Researcher: The target is a transcriptional repressor from Planctomycetota, possibly just one domain of it. Its site is a largely helical surface with cysteines nearby, and the binder is a nanobody, numbered sequentially rather than by an antibody scheme.

Target: MREPPSANLRQRLRDVGLRATPARIAVARSLMMATGPLTHLEIAASLVATDVDKSTVFRVLQDLISAGLARRLDVGDHTWRYERASSIPTGPSGHAHPHLLCVDCGSVTCLADAKVELKVPRAVGDIEEVILKGHCQPCREANR

Starting nanobody: EVQLVESGGGLVQAGGSLRLSCVASGIDVFNNILAWYRQPPGNERDWVATIYRRLIVYADSVKGRFTVSRDNAKNTLYLQMNSLEPEDTATYYCWDFLNNIWGQGTLVTVSS

Co-folded model of the target and the binder:
């Protein structure tokens, strides 16, 4: 099953004290179906058919973050991205999962299944995010 | 000032193909959310497809038959329509999500 039933999303919303409005369900589903963190505009673009406007998407995202169902990610390009609140079990390096930012189109891909090894001196501090910057395959092919 | 101008509509027989164009000014077609809508005669506008950067989403009724693409150098959005059916008869519009700007529309008539 690639898509969770709406009943499961409704119950998760109610469990955290949120009414399960159609807009909240739509935004939460968009985050669950995504292959990586999405910008506010990417979420809004995916929901054009549902007539959920961008201000509603923003309010819903704030509600989901406050309720612990989503988190906000800064990938260093001055644009916030949002993903469902989930964690990859911490390994020896102690960070969640790496992301690839395409510097051409701005897409961000979750690399949870990729093998990334980091050896970081303890004096550096705690690593919370690993952001890799490069060119996604479609942009590499378009730029050739 | 954002302006969208559609073209490429016309009369085509069922099973045929057409390519619609939407030339944009005042916005960049890659970095803005653009959509195709259609309005069948006597009916309300129906969503057809949305494009934003690498994201493309289609209505179920057109999946596999219609393809959205763009030419960034010409700042133009395209809708390739294949395997046209009489039910595809409509005025087709492109739409800018953030500015809520519509083009004037281009009429597509599919005869049986």
């Amino acid at each position: 099953m690639r898509e969770p039933p709406s009943a499961n999303l409704r119950q998760r919303l109610r469990d955290v004290g949120l009414r399960a409005t159609p807009a909240r369900i739509a935004v939460a589903r968009s985050l669950m179906m995504a292959t990586g963190p999405l910008t506010h505009l990417e979420i809004a673009a995916s929901l054009v058919a549902t007539d959920v406007d961008k201000s509603t998407v923003f309010r819903v995202l704030q509600d989901l973050i406050s309720a612990g169902l989503a988190r906000r990610l800064d990938v260093g390009d001055h644009t916030w991205r949002y993903e469902r609140a989930s964690s990859i079990p911490t390994g020896p390096s102690g960070h969640a999962h790496p992301h690839l930012l395409c510097v051409d189109c701005g897409s961000v891909t979750c690399l949870a299944d990729a093998k990334v090894e980091l050896k970081v001196p303890r004096a550096v501090g705690d690593i919370e995010e690993v952001i890799l910057k490069g060119h996604c395959q479609p942009c590499r092919e378009a730029n050739r | 000032e954002v302006q969208l101008v559609e073209s490429g509509g016309g009369l085509v027989q069922a099973g045929g193909s057409l390519r619609l164009s939407c030339v944009a000014s005042g916005i960049d077609v890659f970095n803005n959310i653009l959509a195709w809508y259609r309005q069948p005669p006597g009916n309300e506008r129906d969503w057809v497809a949305t494009i934003y950067r690498r994201l493309i989403v289609y209505a179920d009724s057109v999946k596999g038959r219609f393809t959205v693409s763009r030419d960034n150098a010409k700042n133009t959005l395209y809708l390739q329509m294949n395997s046209l059916e009489p039910e595809d008869t409509a005025t087709y519009y492109c739409w800018d999500f953030l500015n809520n700007i519509w083009g004037q529309g281009t009429l597509v008539t599919v005869s049986s």

Modeller: All structures and binding effects here are model predictions, not experimental findings. Initially, the binder's I33, T50, Y52, L55, F97 and L98 cover the target's surface from L41 to K54, while its F30, R53 and R54 meet the region around target C105. Each step is compared with the template, the best design so far.

Researcher: Is the R53I/R54P/V57P/F97M variant worse at binding than the template?

Modeller: Yes, it is predicted to be far worse, with no reliable pose. Binder R53 had hydrogen-bonded to the backbone of target C105, which an isoleucine side chain cannot do. Two prolines may also distort CDR2, but the four mutations cannot be separated.

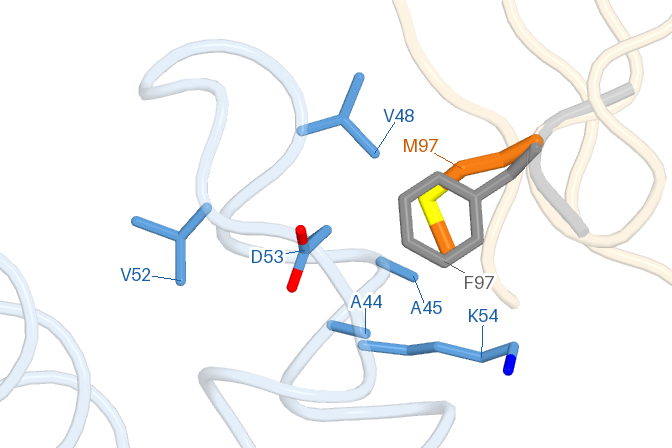
F97M overlaid on the earlier pose near target A44, V48 and K54, with the old side chain gray, the new one orange and the target blue. The close-ups each come from a single predicted structure, whose polar contacts are dashed; only those that persist from model to model count as bonds in the text.

Researcher: True or false: I33M changes binding very little.

Modeller: False; predicted binding deteriorates sharply, leaving no convincing placement. Binder I33 rests on target L41 and A45, and longer, flexible methionine presumably fits there less well.

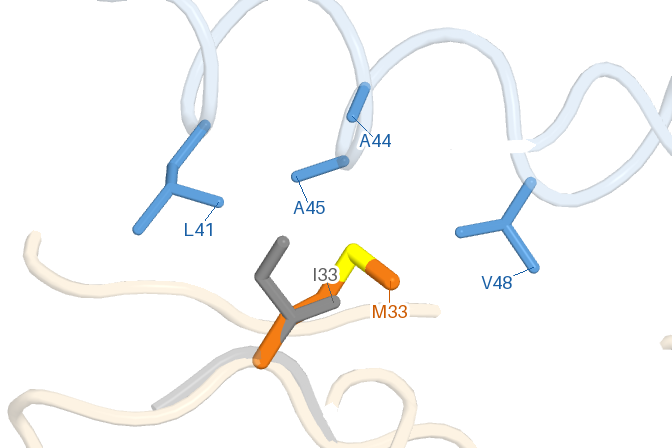
I33M overlaid on the earlier pose near target L41, A44 and A45.

Researcher: How should I33L/F97Y rank against the template?

Modeller: Below it, in the predictions. Binder residue 33 leaves target L41 and reaches A44 and V48. The new tyrosine hydrogen-bonds to the backbone of target K54, but binder Y52, L55 and L98 each lose a contact, which may outweigh that bond.

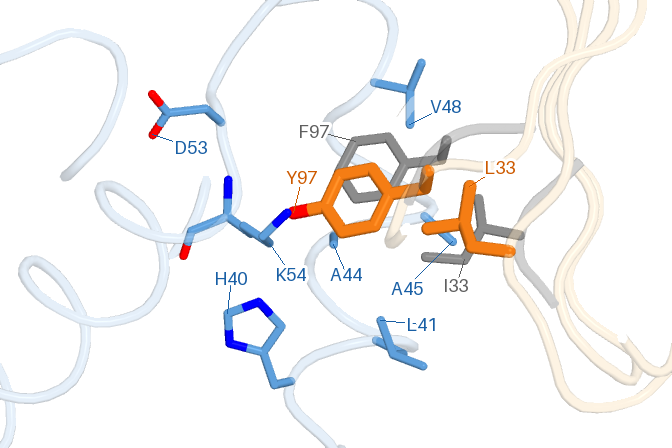
I33L/F97Y beside target L41, A44, A45, V48 and K54.

Researcher: If the binder carried F30V/V57I, would binding get stronger?

Modeller: No, it is expected to weaken instead. Binder I57 settles against target S46, but V30 lacks the phenylalanine's contact with target C105, probably because it is too short.

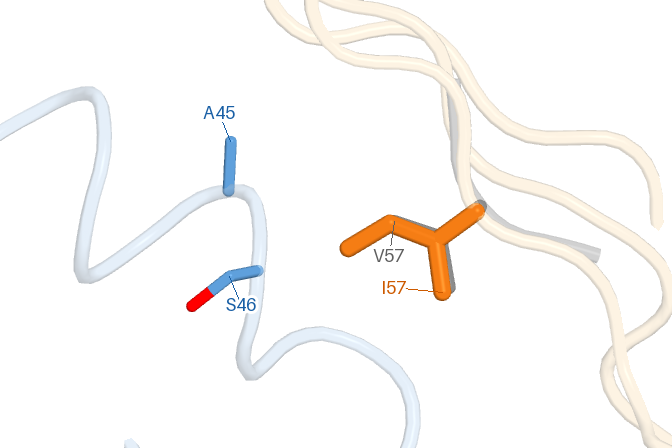
V57I beside target A45 and S46.

Researcher: Determine whether binding rises after V57K/L98Q.

Modeller: Yes, computed binding rises, and this becomes the template. Where valine only grazed target S46, binder K57 lies against it and donates a hydrogen bond to its backbone. Binder Q98 touches target L41 and K54 more lightly than leucine did. The new bond may help, though neither mutation is tested alone.

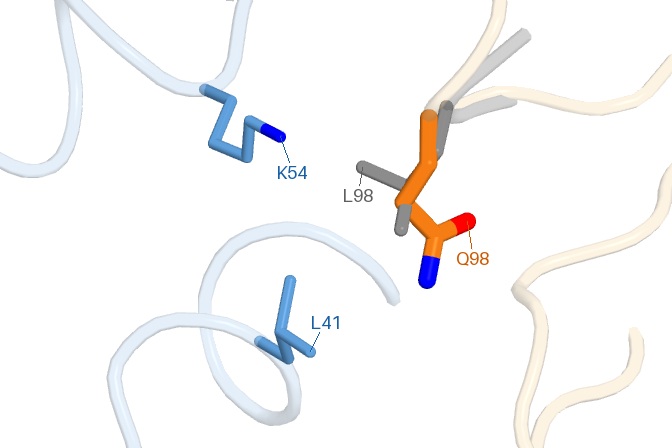
L98Q beside target L41 and K54.

Researcher: Is R54H an upgrade?

Modeller: Yes, a predicted upgrade, and it is carried forward. In the template, binder R54 touches target C105 and C139; histidine keeps both and adds P138. A compact ring seems to suit this uncharged patch, even though binder F97 loses target V48.

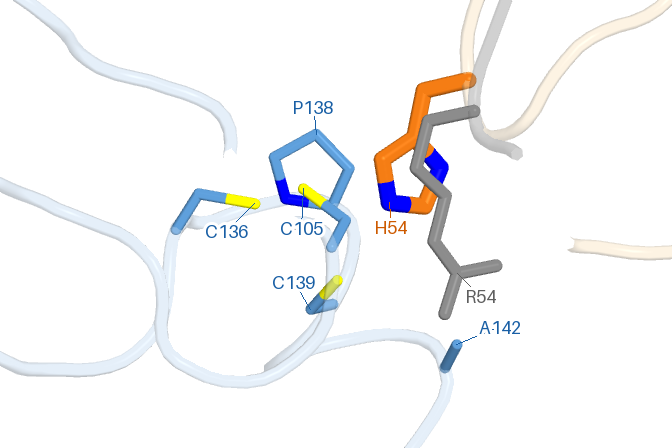
R54H beside target C105, P138 and C139.

Researcher: Does F30K/Y52K/L55I/F97L bind worse than the template?

Modeller: Yes, far worse in the model, which finds no dependable pose. Three binder rings disappear, from against target C105, L41 and A44. Lysines are plausibly poor replacements on such nonpolar surfaces, but no single mutation can be blamed.

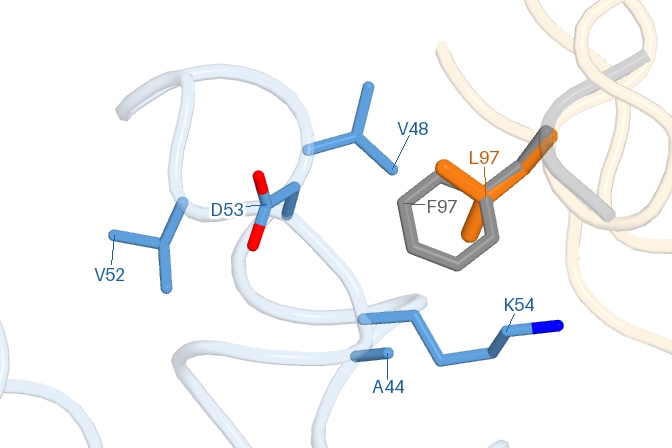
F97L overlaid on the earlier pose near target A44, D53 and K54.

Researcher: True or false: L55T makes little difference.

Modeller: False; modelled binding deteriorates. Binder L55 covers target A45 and S46, whereas threonine makes no lasting contact, suggesting that this position needs reach.

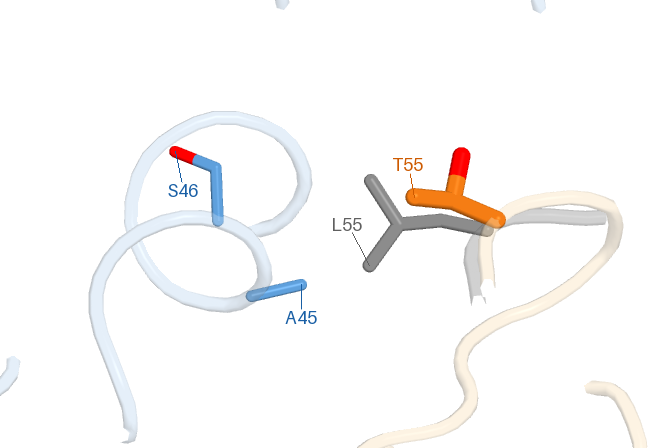
L55T beside target A45 and S46.

Researcher: Where does D28S/F97Y rank?

Modeller: Level with the template by prediction, so neither mutation is kept. Binder residue 28 has no stable contact either way. Y97 trades target D53 for V48 and hydrogen-bonds to the backbone of K54, so an extra bond does not guarantee a gain.

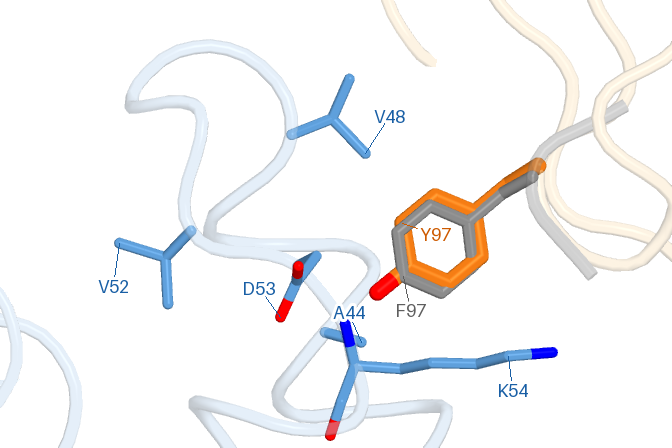
F97Y beside target A44, V48, D53 and K54.

Researcher: Would K57R/Q98F strengthen binding?

Modeller: No, it is predicted to weaken greatly. Binder R57 keeps the hydrogen bond to target S46 but loses the packing, and residue 98 moves from target L41 to K54. These modest shifts do not explain so large a drop.

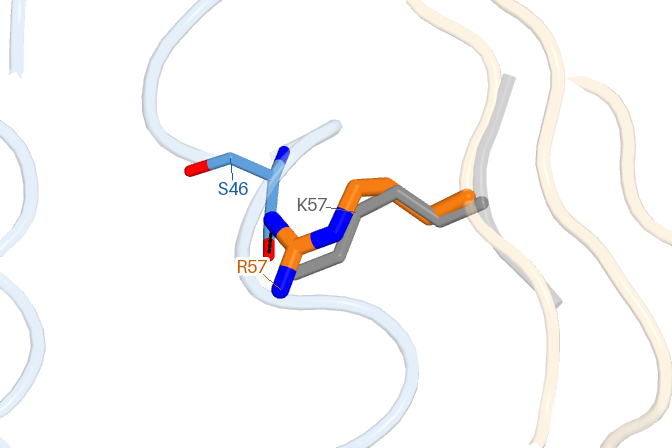
K57R beside target S46.

Researcher: Does binding rise after T50K/H54M/L55W/Q98M?

Modeller: No, computed binding falls steeply, and the pose is uncertain. All four binder positions were touching the target. Lysine in place of T50, against target V48, could bury a charge, and tryptophan could crowd A45, but these are guesses.

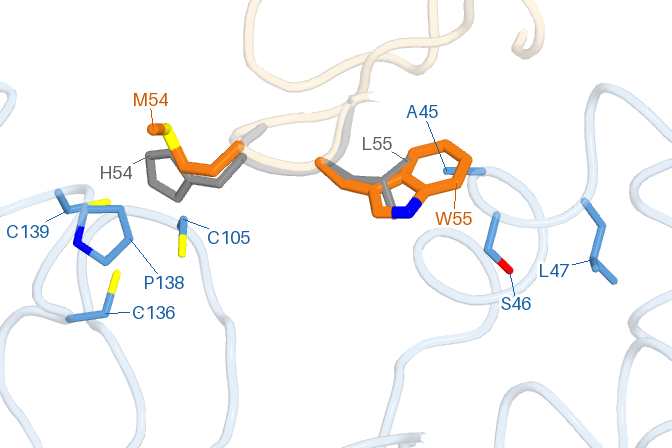
H54M/L55W overlaid on the earlier pose near target A45, S46, C105, P138 and C139.

Researcher: Is R53K/L55Y/F97Y/N100D an upgrade?

Modeller: Yes, an upgrade in the predictions, and the new template. Binder K53 preserves the hydrogen bond to target C105, Y55 still covers target A45 and S46, and Y97 holds target A44 and K54. Binder W95 gains target V48, binder K57 loses target S46, and D100 makes no regular contact. The contacts point to no clear cause.

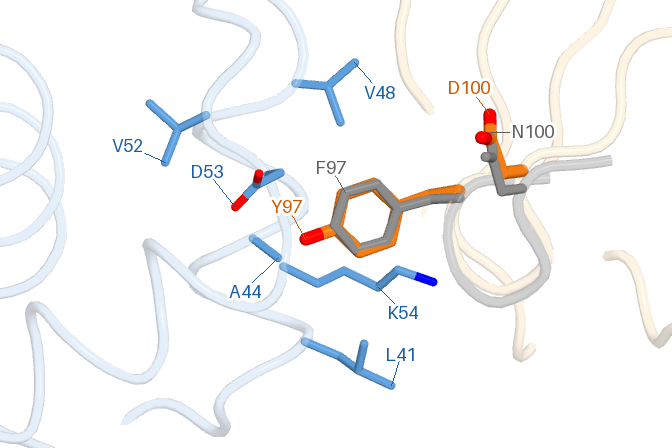
F97Y/N100D with target A44, V48 and K54.

Researcher: Is the Y55N/Y97G variant the weaker binder?

Modeller: Yes, it is predicted to be worse. Binder residue 55 lets go of target A45 and S46, and residue 97 of target A44 and K54. Binder K57 returns to target S46, apparently too little to replace two rings.

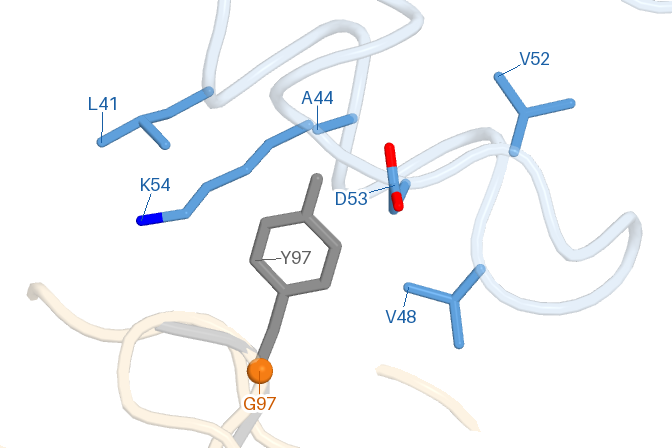
Y97G beside target A44 and K54.

Researcher: True or false: I33V/Y97R leaves binding much the same.

Modeller: False; expected binding deteriorates. Binder V33 keeps only target A45, losing L41 and A44. R97 also loses A44 and puts a positive charge near target K54. Thinner nonpolar coverage is a likely cost.

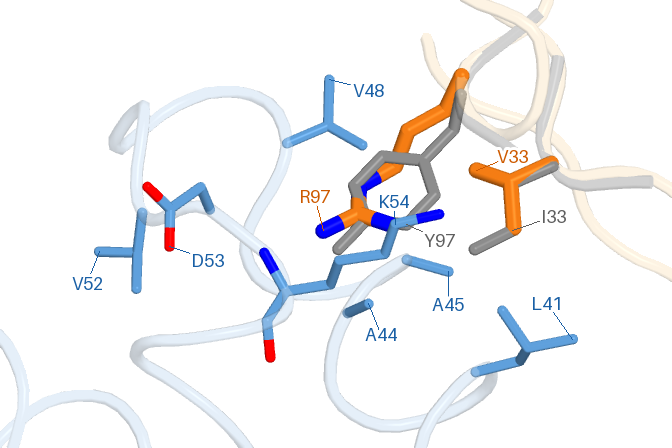
I33V/Y97R beside target L41, A44, A45 and K54.

Researcher: How does F30I/I33A/T50L/H54Q rank?

Modeller: Far below the template in the model, without a trustworthy pose. Binder F30 and H54 had both rested on target C105, I33 on L41, A44 and A45, and T50 on V48. Reshaping all these contacts at once hides which matters most.

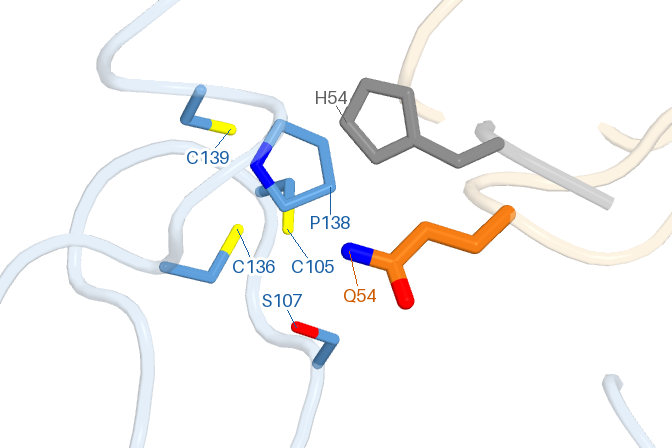
H54Q overlaid on the earlier pose near target C105, P138 and C139.

Researcher: With Y52N, would binding get stronger?

Modeller: No, predicted binding weakens sharply. Binder Y52 spans target L41, E42 and A45, while asparagine just brushes E42. The nanobody shifts, gaining some contacts but losing those of its T50 with target V48 and its H54 with target C105. The tyrosine appears to anchor the pose.

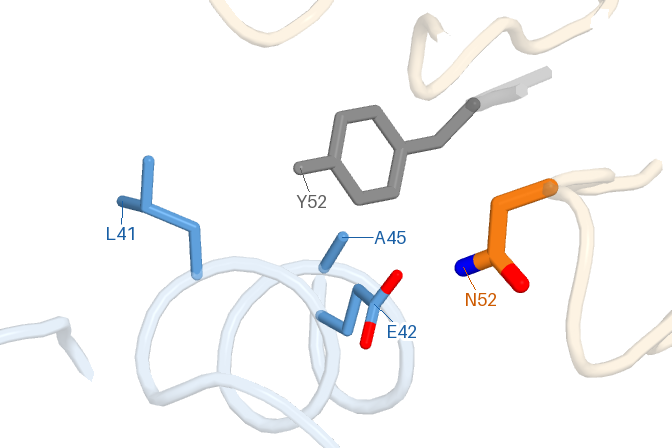
Y52N beside target L41, E42 and A45.

Researcher: Determine whether binding rises after T50I/Y52I/Q98I/N99D.

Modeller: No, it falls a long way in the predictions. Binder I50 adds target A45, and binder K53 forms a salt bridge with target E42. However, I52 misses target L41, and I98 lacks Q98's backbone hydrogen bond to target K54. Losing the tyrosine may contribute, but it is not isolated.

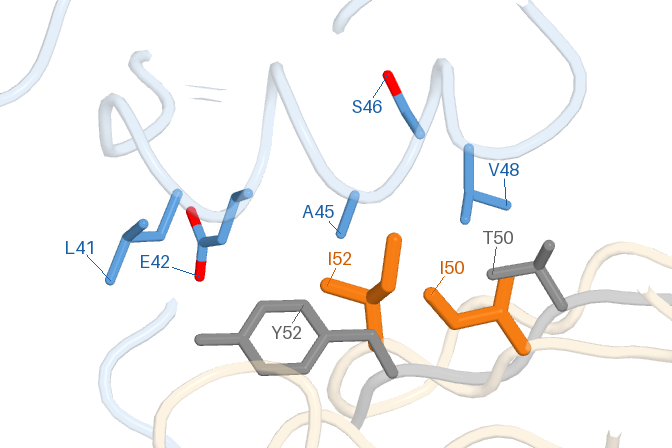
T50I/Y52I beside target L41, E42, A45, S46 and V48.

Researcher: Is Y52W an upgrade?

Modeller: No, a large predicted downgrade. Tryptophan touches the same target residues, L41, E42 and A45, yet binder I33 loses target A44, and binder Q98 loses target L41 and its bond to K54. The larger ring may disturb its neighbors, so being aromatic is not enough.

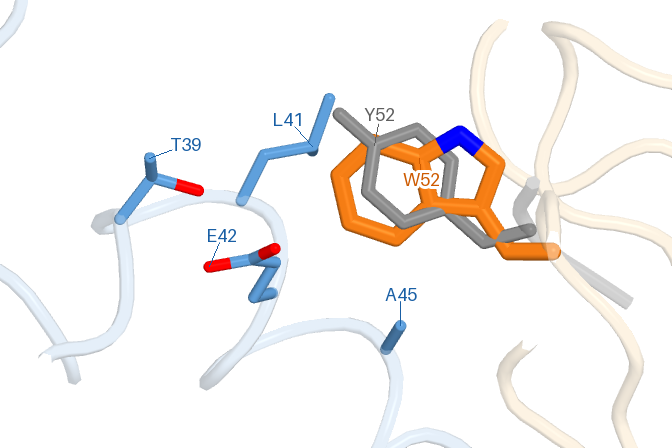
Y52W beside target L41, E42 and A45.

Researcher: Which design is best overall?

Modeller: The one carrying R53K/R54H/L55Y/V57K/F97Y/L98Q/N100D. It is predicted to bind far better than the start, with a confidently modelled interface.

Final nanobody: EVQLVESGGGLVQAGGSLRLSCVASGIDVFNNILAWYRQPPGNERDWVATIYKHYIKYADSVKGRFTVSRDNAKNTLYLQMNSLEPEDTATYYCWDYQNDIWGQGTLVTVSS

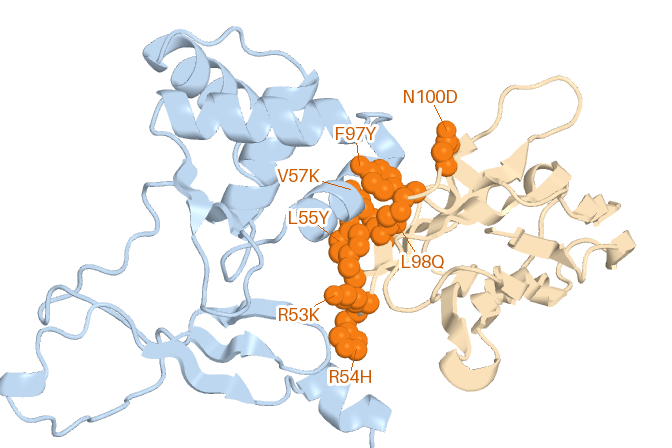
The final complex, with the target pale blue, the binder pale orange and side chains that differ from the start as orange spheres.

Researcher: What does this target want from a binder?

Modeller: The predictions favor closely fitted cover over target L41, A44, A45 and V48. On the binder, that means isoleucine at 33, tyrosine at 52, leucine or tyrosine at 55, and phenylalanine or tyrosine at 97, supported by T50 and W95. Around target C105, P138 and C139, they favor the binder's H54, alongside F30 and an arginine or lysine at 53 that bonds to the target backbone. Binder K57 and Q98 are favored as a pair.

They argue against short polar residues at binder position 55 and against stripping away interface rings. Even conservative swaps deserve caution at 33 and 52, where every variant tried is predicted to bind worse.